Side-chain swaps in a minibinder against methylmalonyl-CoA epimerase

The target was methylmalonyl-CoA epimerase from Thermoprotei.

Target sequence: MRLHHIGIAVKDLDTTMKLYKDVLKLKLLGVEEVVEEGVKIAMFDAGGVKIELLMGTKPDSTISKFIERRGEGIHHIAFQVDDVDRVCDELVRAGLQLTYPQPKLVAGGSRKINFINPKSTGGVLIEVLTEVRTPERESTSEND

Starting binder sequence: DAIARFLSPRQLVIYRRWQKRYREKMEKIDRVMQNSGGGSDDQLARRLQILMFDVYEDEEEYEEEMRRAAEQ

Predicted complex (target, then binder):
């Protein structure tokens, strides 16, 4: 299991970006806004692991509600694993609550994912993922 | 839906409202997961993590409402 990225909820994106960029000297990879979710994101490279700073753009956004209830801090962690199906079976046997009974393939076909309910993890949303080689041609399917 | 048989009328309203919100949000998450919208897998993953935490925030709020309803 390898750390893939960390999402951190912050009250003020510009101030925290200056800390990470100018004081911690991390490389800014980009800034994006997820308008439908009311979230602005600044992404940094930390030795091959991404740190994602998350700020709510509206009082009722998920990130703003997170900060209101819990304060600033780690919102989610993603781990990369070699075989997410096997790992999820082990996690269920260990008593963890997963979002899906079986891992889900993301639309691009390159990633298979599941989530661990934050109740089971001390309040942190955990994603487990396997990077899957995109099928070049799946030509063996019959039409019938 | 066996749990609904043991709920007070107030608890049943809370339960049904939460079930509806959960279903609607999971349907949205499923649509987002199936449609990259031309973005990278990293961009899609970030949106899914935000949406998924929101589902669990609703669940936590629901449980608090149910506890308060049971105390009254």
């Amino acid at each position: 299991m390898r750390l893939h990225h960390i999402g951190i909820a912050v009250k003020d994106l510009d101030t925290t970006m200056k800390l990470y960029k100018d004081v911690l000297k991390l490389k800014l990879l980009g800034v994006e806004e997820v308008v439908e979710e009311g979230v602005k994101i600044a992404m940094f490279d930390a030795g091959g692991v991404k740190i994602e700073l998350l700020m709510g753009t509206k009082p009722d956004s998920t990130i703003s509600k997170f900060i209101e209830r819990r304060g600033e801090g780690i919102h989610h962690i993603a781990f990369q694993v070699d075989d997410v199906d096997r790992v999820c079976d082990e996690l269920v046997r260990a008593g963890l609550q997963l979002t899906y009974p079986q891992p889900k393939l993301v639309a691009g076909g390159s990633r298979k994912i599941n989530f661990i309910n934050p109740k089971s993890t001390g309040g942190v949303l955990i994603e487990v993922l396997t990077e899957v080689r995109t099928p070049e041609r799946e030509s063996t399917s019959e039409n019938d | 839906d066996a749990i609904a048989r043991f709920l007070s009328p107030r608890q049943l309203v809370i339960y049904r409202r939460w079930q509806k919100r959960y279903r609607e949000k999971m349907e949205k998450i499923d649509r987002v997961m199936q449609n990259s919208g031309g973005g990278s897998d990293d961009q899609l993953a970030r949106r899914l993590q935000i949406l998924m935490f929101d589902v669990y925030e609703d669940e936590e709020e629901y449980e608090e409402e149910m506890r308060r309803a049971a105390e009254q």

Every structure and binding outcome described here was computed rather than measured.

The first trial made two swaps in the binder, R46A and R47L, and by the prediction they probably left it binding far less tightly. In the starting design, both arginines sat on the third helix and faced acidic parts of the target. Arg46 formed salt bridges with the target's Glu32 and Glu52 and lay against Ile41 and Met43, while Arg47 paired with the target's Glu37 and rested on Val34 and Glu36. Alanine and leucine cannot replace those charge pairs, which was a plausible cause of the loss. The variant could not be placed reliably on the target, however, so its contacts were unknown. The starting design remained the template, meaning the best design so far and the basis for the next swaps.

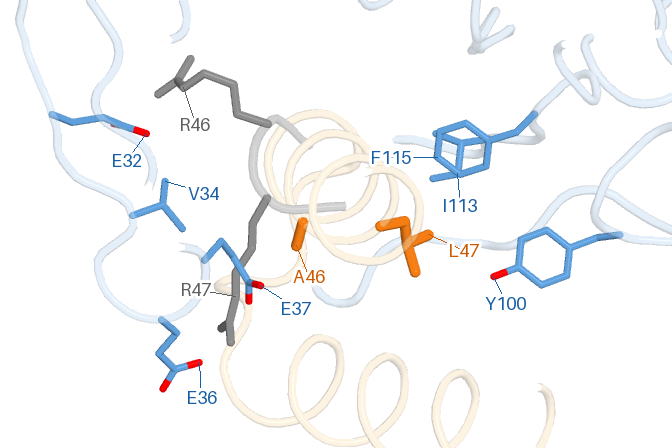
R46A and R47L overlaid on the earlier design's pose, with old side chains in gray, new ones in orange and target residues, including Glu32, Val34, Glu36 and Glu37, in blue. Throughout, dashed lines are the polar contacts of just the one model drawn; a bond that most other predictions lack is treated as absent in the text.

The second trial combined Q34W and E61D, and the predicted affinity was essentially unaltered. Gln34, on the binder's second helix, had only grazed the target's Ala107, and the much larger tryptophan found no lasting partner. On the third helix, Asp61 kept the salt bridge that glutamate had made with the target's Arg69, and the binder's Glu60 joined in on the same arginine. A shorter acid could apparently still reach, but the pair offered no advantage and was not kept.

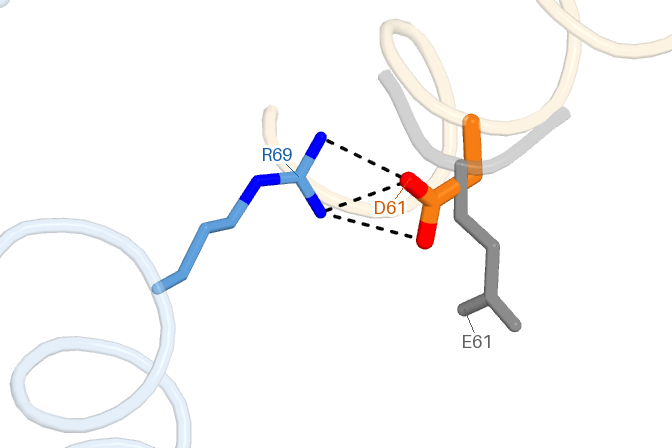
E61D beside the target's Arg69.

In the third trial, D54N with E60V was predicted to preserve affinity compared with the template. Asn54 still lay against the target's Thr62 but lacked the aspartate's salt bridge to Lys65. Val60 gave up the glutamate's bridge to the target's Arg70 and made no stable contact in its place. Two charge pairs thus went at little apparent cost, perhaps because water competes well for such groups and leaves little net gain from pairing them. The template stayed as it was.

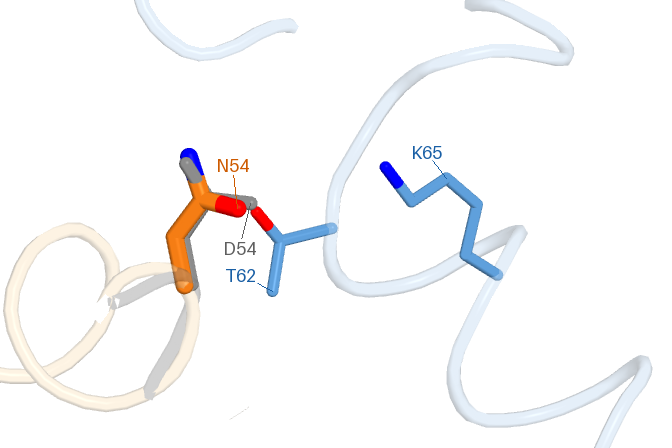
D54N with the target's Thr62 and Lys65.

For E61K, the fourth trial, the computed verdict on binding was neutral. The swap turned a salt bridge with the target's Arg69 into a contact between two positive side chains, which might have been expected to hurt. But the binder's Glu60 picked up a bridge to Arg69 and may have compensated. Elsewhere, the binder's Arg46 came near another positive residue, the target's Lys50. The lysine at position 61 was not carried forward.

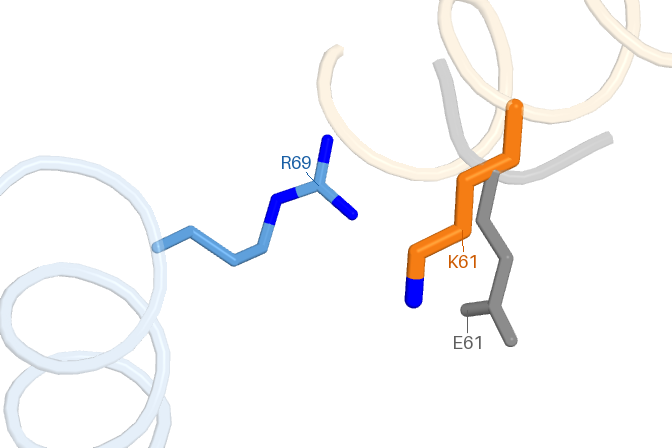
E61K next to the target's Arg69.

The fifth trial, F53M, improved predicted binding. Phe53, in the binder's third helix, had sat against the target's Phe66, His75 and Leu125. Methionine kept those neighbors and also reached Pro118. A flexible, unbranched side chain may have settled into this largely nonpolar patch more easily than a rigid ring did. The gain came even though the binder's Asp54 lost its bridge to the target's Lys65 and the binder's Arg46 drew close to the target's Lys50. F53M became part of the template.

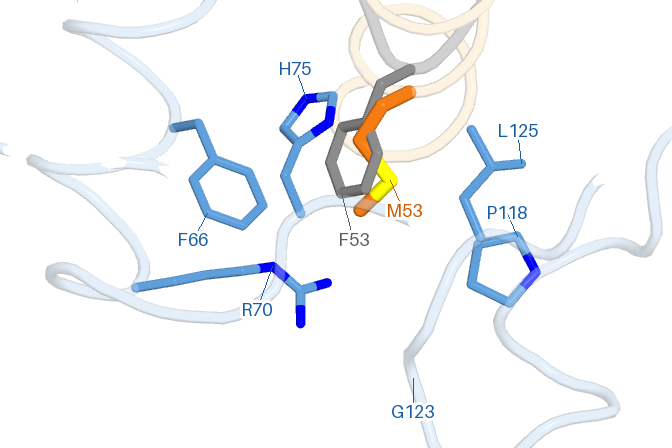
F53M among the target's Phe66, Arg70, His75, Pro118, Gly123 and Leu125.

The sixth trial paired Q43R with Y56R, which probably loosened binding, according to the model. Both sites lay on the binder's third helix. Gln43 had hydrogen bonded to the target's Glu32, whereas Arg43 leaned on that residue and bonded to the backbone of Glu33. Arg56 retained the tyrosine's hydrogen bond to the target's Thr99 and its contacts with Asn117 and Pro118, but no longer touched Leu125. The binder's Met52 and Met53 also came away from the target's Tyr100 and Pro118, respectively. Poorer nonpolar packing was a reasonable explanation, though the two swaps were not separated. Both were dropped.

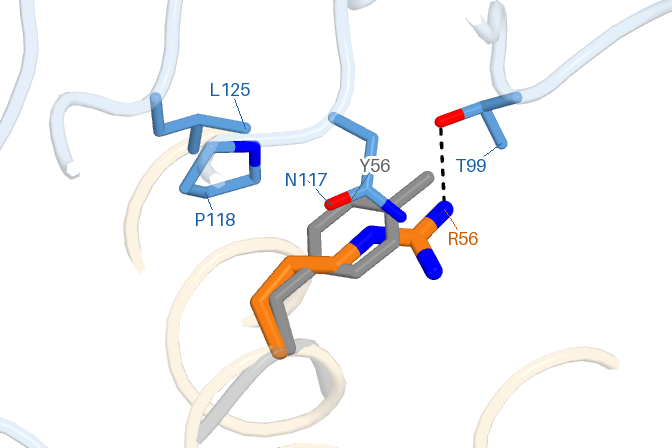
Y56R with the target's Thr99, Asn117, Pro118 and Leu125.

The seventh trial introduced G39L and D41P, and the predicted affinity improved. The contacts did not explain why. Position 39, in a binder loop, had no persistent contact as either glycine or leucine. Asp41 had hydrogen bonded to the target's Ser110, while proline only brushed Ser110 and Arg111. Proline is often comfortable at the beginning of a helix, so it may have steadied the start of the third one, but neither swap could be credited alone. Both entered the template.

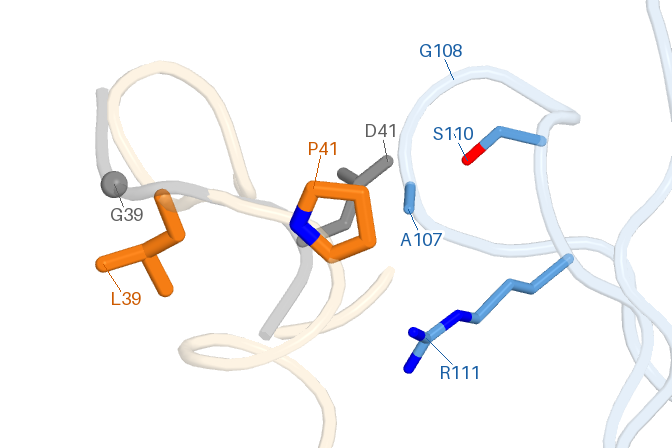
D41P and G39L with the target's Ala107, Gly108, Ser110 and Arg111.

In the eighth trial, A45S with Q49S was predicted to enhance affinity over the template. Ala45 of the binder's third helix had scarcely reached the target's Arg111, and the serine hydroxyl now hydrogen bonded to both Arg111 and Glu127. One turn along, Gln49 had bonded to the target's His5, His76 and Glu127. Ser49 gave up the histidine bonds but stayed against His76 and kept the bond to Glu127. The backbone of the binder's Pro41 also gained a hydrogen bond to the target's Arg111. Small hydroxyl groups seemed to suit these polar strands, possibly by letting the helix seat more snugly. The two serines were carried forward together.

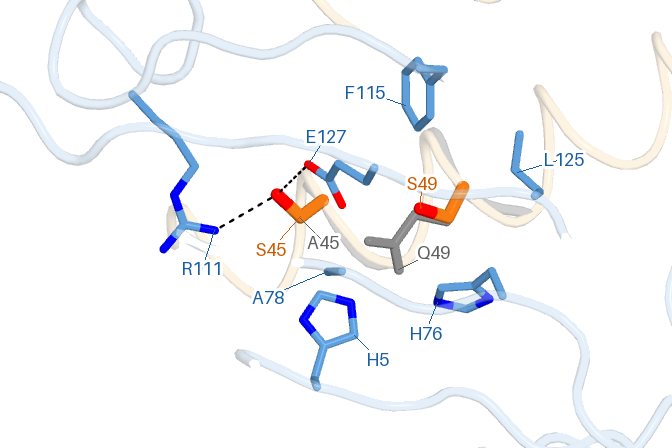
Q49S and A45S with target residues including His5, His76, Arg111 and Glu127.

For the ninth trial, L48I with E57L, the modelled verdict was neutral. On the binder's third helix, Leu48 had made only glancing contact with the target's Ile113 and Phe115, and isoleucine rested more fully on both. Leu57 traded the glutamate's salt bridges with the target's Arg69 and Arg70 for packing against Phe66 and Arg70. The new nonpolar contact may have balanced the lost charge pairs, or neither may have mattered much. The template was unchanged.

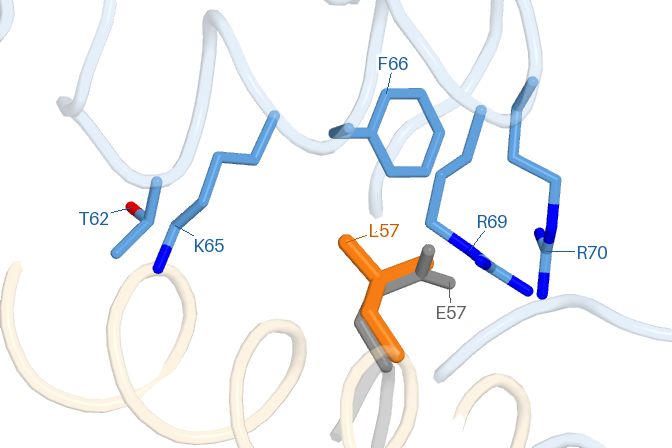
E57L with the target's Thr62, Lys65, Phe66, Arg69 and Arg70.

The tenth trial, Q43G with E57L, did not appreciably move predicted binding. The binder's Leu57 again lay against the target's Phe66 and Arg70, while glycine at position 43 removed the hydrogen bond to the target's Glu32. Since E57L had now been neutral with two different partners, the simplest reading was that neither this hydrogen bond nor the bridges from Glu57 were essential. Neither swap was retained.

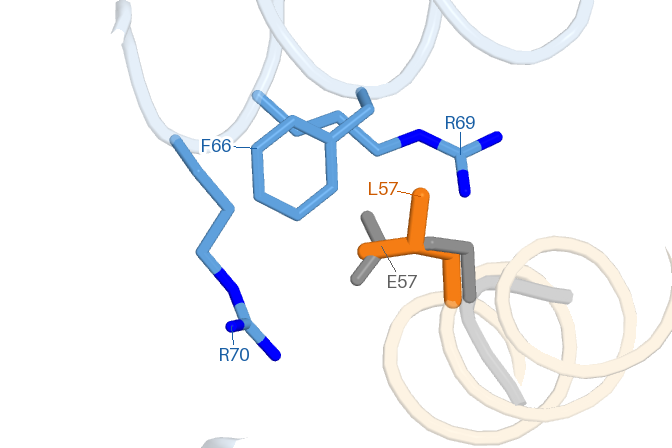
E57L beside the target's Phe66, Arg69 and Arg70.

Y22R, the eleventh trial, probably left the binder holding just as tightly, going by the prediction. Position 22 lay on the binder's second helix, and neither tyrosine nor arginine engaged the target consistently from there. Even a change from aromatic to charged therefore had little to act on, and the template kept its tyrosine.

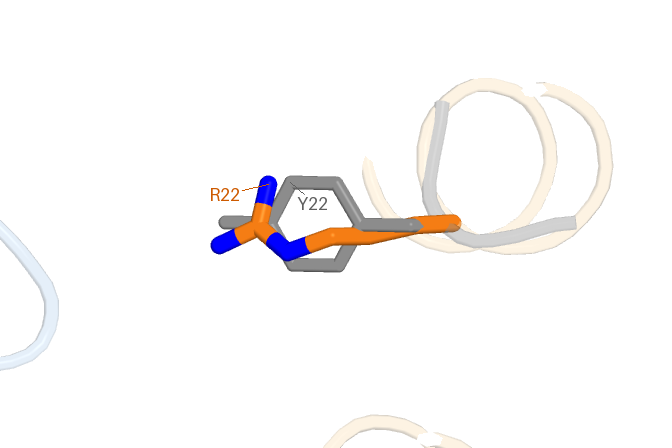
Y22R, with no target residue near enough to be drawn.

The twelfth trial made Q43E and D54Q, and the predicted affinity was compromised. Glu43 put a negative charge beside the target's Glu32, where glutamine had offered a hydrogen bond. Gln54 stayed on the target's Thr62 and gained a hydrogen bond to it, but lost the bridge to Lys65 that Asp54 made in this template. The binder's Arg47 also switched its salt bridge from the target's Glu37 to Glu36. Earlier variants had tolerated losing the side chain at 43 or the charge at 54, so repulsion from Glu32 was a plausible contributor, though it was not tested alone. The pair was set aside.

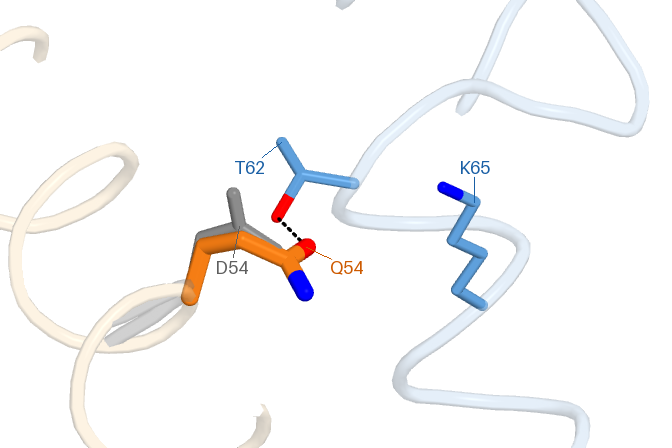
D54Q with the target's Thr62 and Lys65.

In the thirteenth trial, R47L alone was predicted to preserve the template's affinity. Leucine lost the arginine's salt bridge to the target's Glu37 and only skimmed Val34 and Glu37. Meanwhile, the binder's Arg46 gained contact with the target's Met43, and the binder's Ile50 with the target's Leu54. This suggested that the large loss in the first trial came from removing Arg46, or from removing both arginines at once, although the template had changed in between. Arg47 stayed in place.

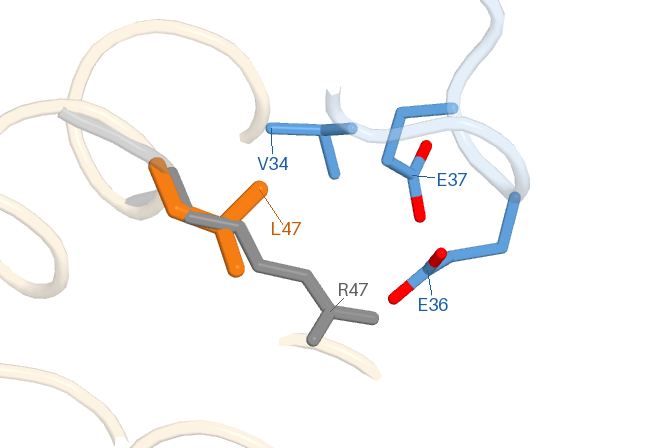
R47L with the target's Val34, Glu36 and Glu37.

For M33Y with E57W, the fourteenth trial, the computed verdict was strongly unfavorable. Met33, on the binder's second helix, had rested on the target's Tyr100, Lys104 and Val106. Tyrosine kept those contacts and added a hydrogen bond to Tyr100, and the binder's Leu48 gained packing on the target's Phe115. However, the binder's Met26 and Met52 both lost touch with Tyr100. Trp57 lay against the target's Arg69 and Arg70 without the glutamate's salt bridges. Since leucine had been tolerated at 57, lost charge alone seemed an unlikely cause. More plausibly, one or both bulky rings disturbed the fit, including the packing around Tyr100. Neither was kept.

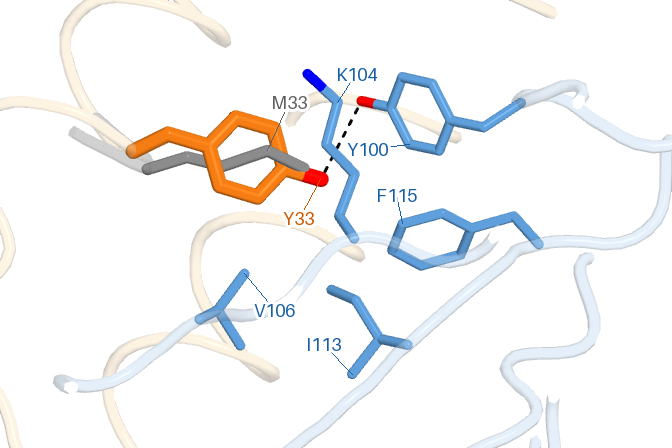
M33Y with the target's Tyr100, Lys104, Val106, Ile113 and Phe115.

The fifteenth trial, Q43G with M53A, was worth a look because predicted binding hardly moved. Gly43 again lacked the hydrogen bond to the target's Glu32. Ala53 touched only the target's His75, giving up methionine's contacts with Phe66, Pro118 and Leu125. If so small a residue could serve, the earlier gain from F53M may have owed more to removing the phenyl ring than to adding a contact. The template retained Gln43 and Met53.

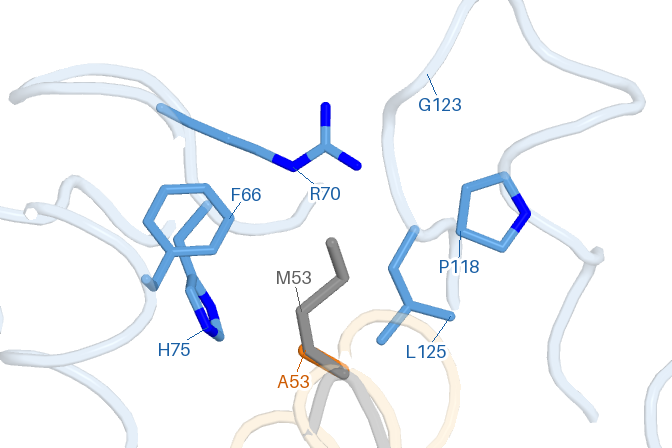
M53A with target residues including Phe66, His75, Pro118 and Leu125.

S36G, the sixteenth trial, probably left modelled binding about as tight as before. Ser36 sat in a binder loop with only a slight touch on the target's Ala107, and glycine had no lasting contact at all. There seemed to be little to lose there, and no evident benefit from a more flexible backbone. The swap was not adopted.

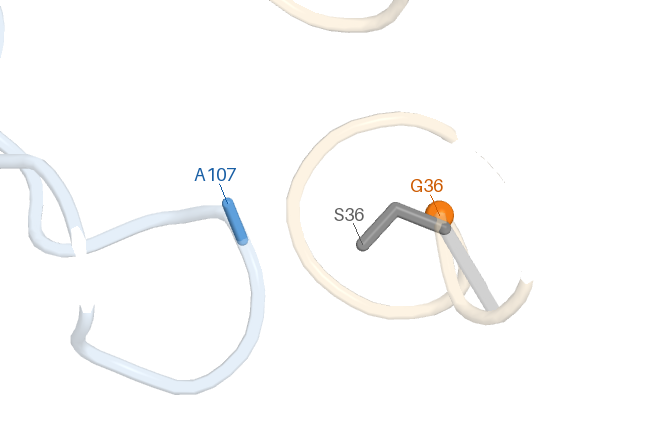
S36G near the target's Ala107.

The seventeenth trial combined M33L and Y56L, and the predicted affinity fell. Leu33 still reached the target's Val106 but missed Tyr100 and Lys104, which the longer methionine had touched. Leu56 lay against the target's Thr99 and Pro118, without the tyrosine's hydrogen bond to Thr99 or its contacts with Asn117 and Leu125. The binder's Gln43 and Arg47 also lost their contacts with the target's Glu32 and Val34, respectively. Hydrophobic character alone apparently could not make up for reach and shape at one or both sites. The template stood.

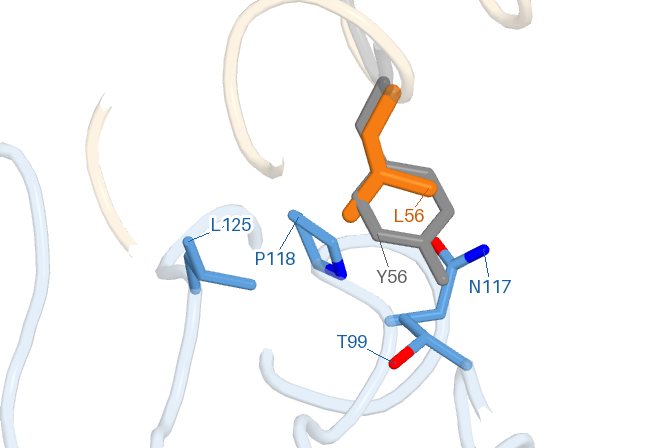
Y56L with the target's Thr99, Asn117, Pro118 and Leu125.

In the eighteenth trial, L48I with E57D was predicted to preserve affinity relative to the template. The binder's Ile48 again settled onto the target's Ile113 and Phe115. The shorter Asp57 kept the salt bridge to the target's Arg70 but merely rested against Arg69. Elsewhere, the binder's Met53 gained contact with the target's Arg70, and its Arg47 left the target's Val34. These small rearrangements brought no clear benefit, and neither swap was kept.

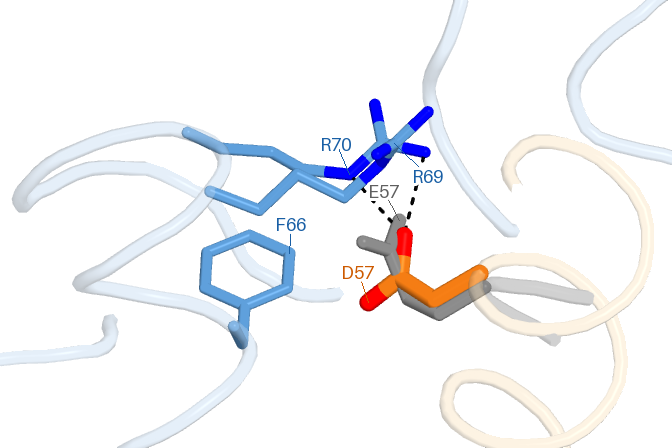
E57D with the target's Phe66, Arg69 and Arg70.

The best design overall was the template that emerged from the eighth trial, carrying G39L, D41P, A45S, Q49S and F53M. It was predicted to bind far better than the starting design, and its interface was modelled with confidence.

Final binder sequence: DAIARFLSPRQLVIYRRWQKRYREKMEKIDRVMQNSGGLSPDQLSRRLSILMMDVYEDEEEYEEEMRRAAEQ

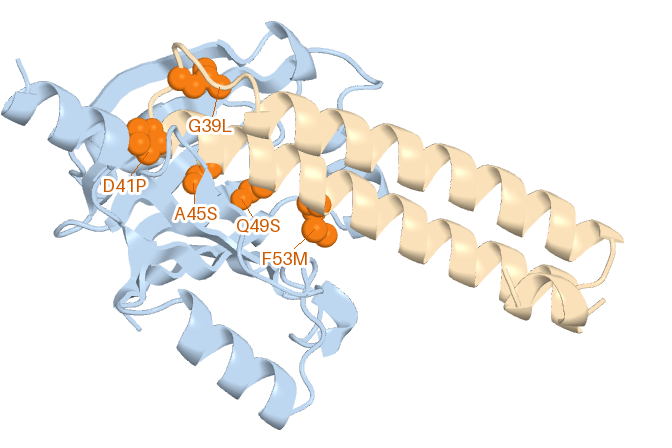
The final complex, with the target in pale blue, the binder in pale orange and the side chains that differ from the start as orange spheres.

Taken together, the predictions favored a binder whose third helix matched the target patch by patch. Arginine at binder position 46 suited the target's acidic Glu32 and Glu52, although its importance was inferred from a double swap. Serines at 45 and 49, introduced together, suited the polar site around the target's His76, Arg111 and Glu127, and Leu39 with Pro41 was favored where the binder's loop entered the helix. At 53, facing the target's Phe66, His75 and Leu125, methionine did better than phenylalanine, and alanine was tolerated. The best designs also kept the binder's Met26, Met33 and Met52 gathered around the target's Tyr100, and the binder's Tyr56 spanning the target's Thr99 and Leu125.

The predictions argued against removing both binder arginines at 46 and 47, and against the paired swaps that replaced Met33 or Tyr56, most strongly the one with large aromatics at both 33 and 57. They also disfavored an acid at 43, beside the target's Glu32, in combination with glutamine at 54. By contrast, the binder's salt bridges from 47, 54, 57, 60 and 61 could each be lost in at least one variant at little predicted cost, and positions 22, 34 and 36 were indifferent to the swaps tried. What this target appeared to want was a well-fitted nonpolar contact surface, small hydrogen-bonding groups against its polar strands and an arginine at its acidic pair.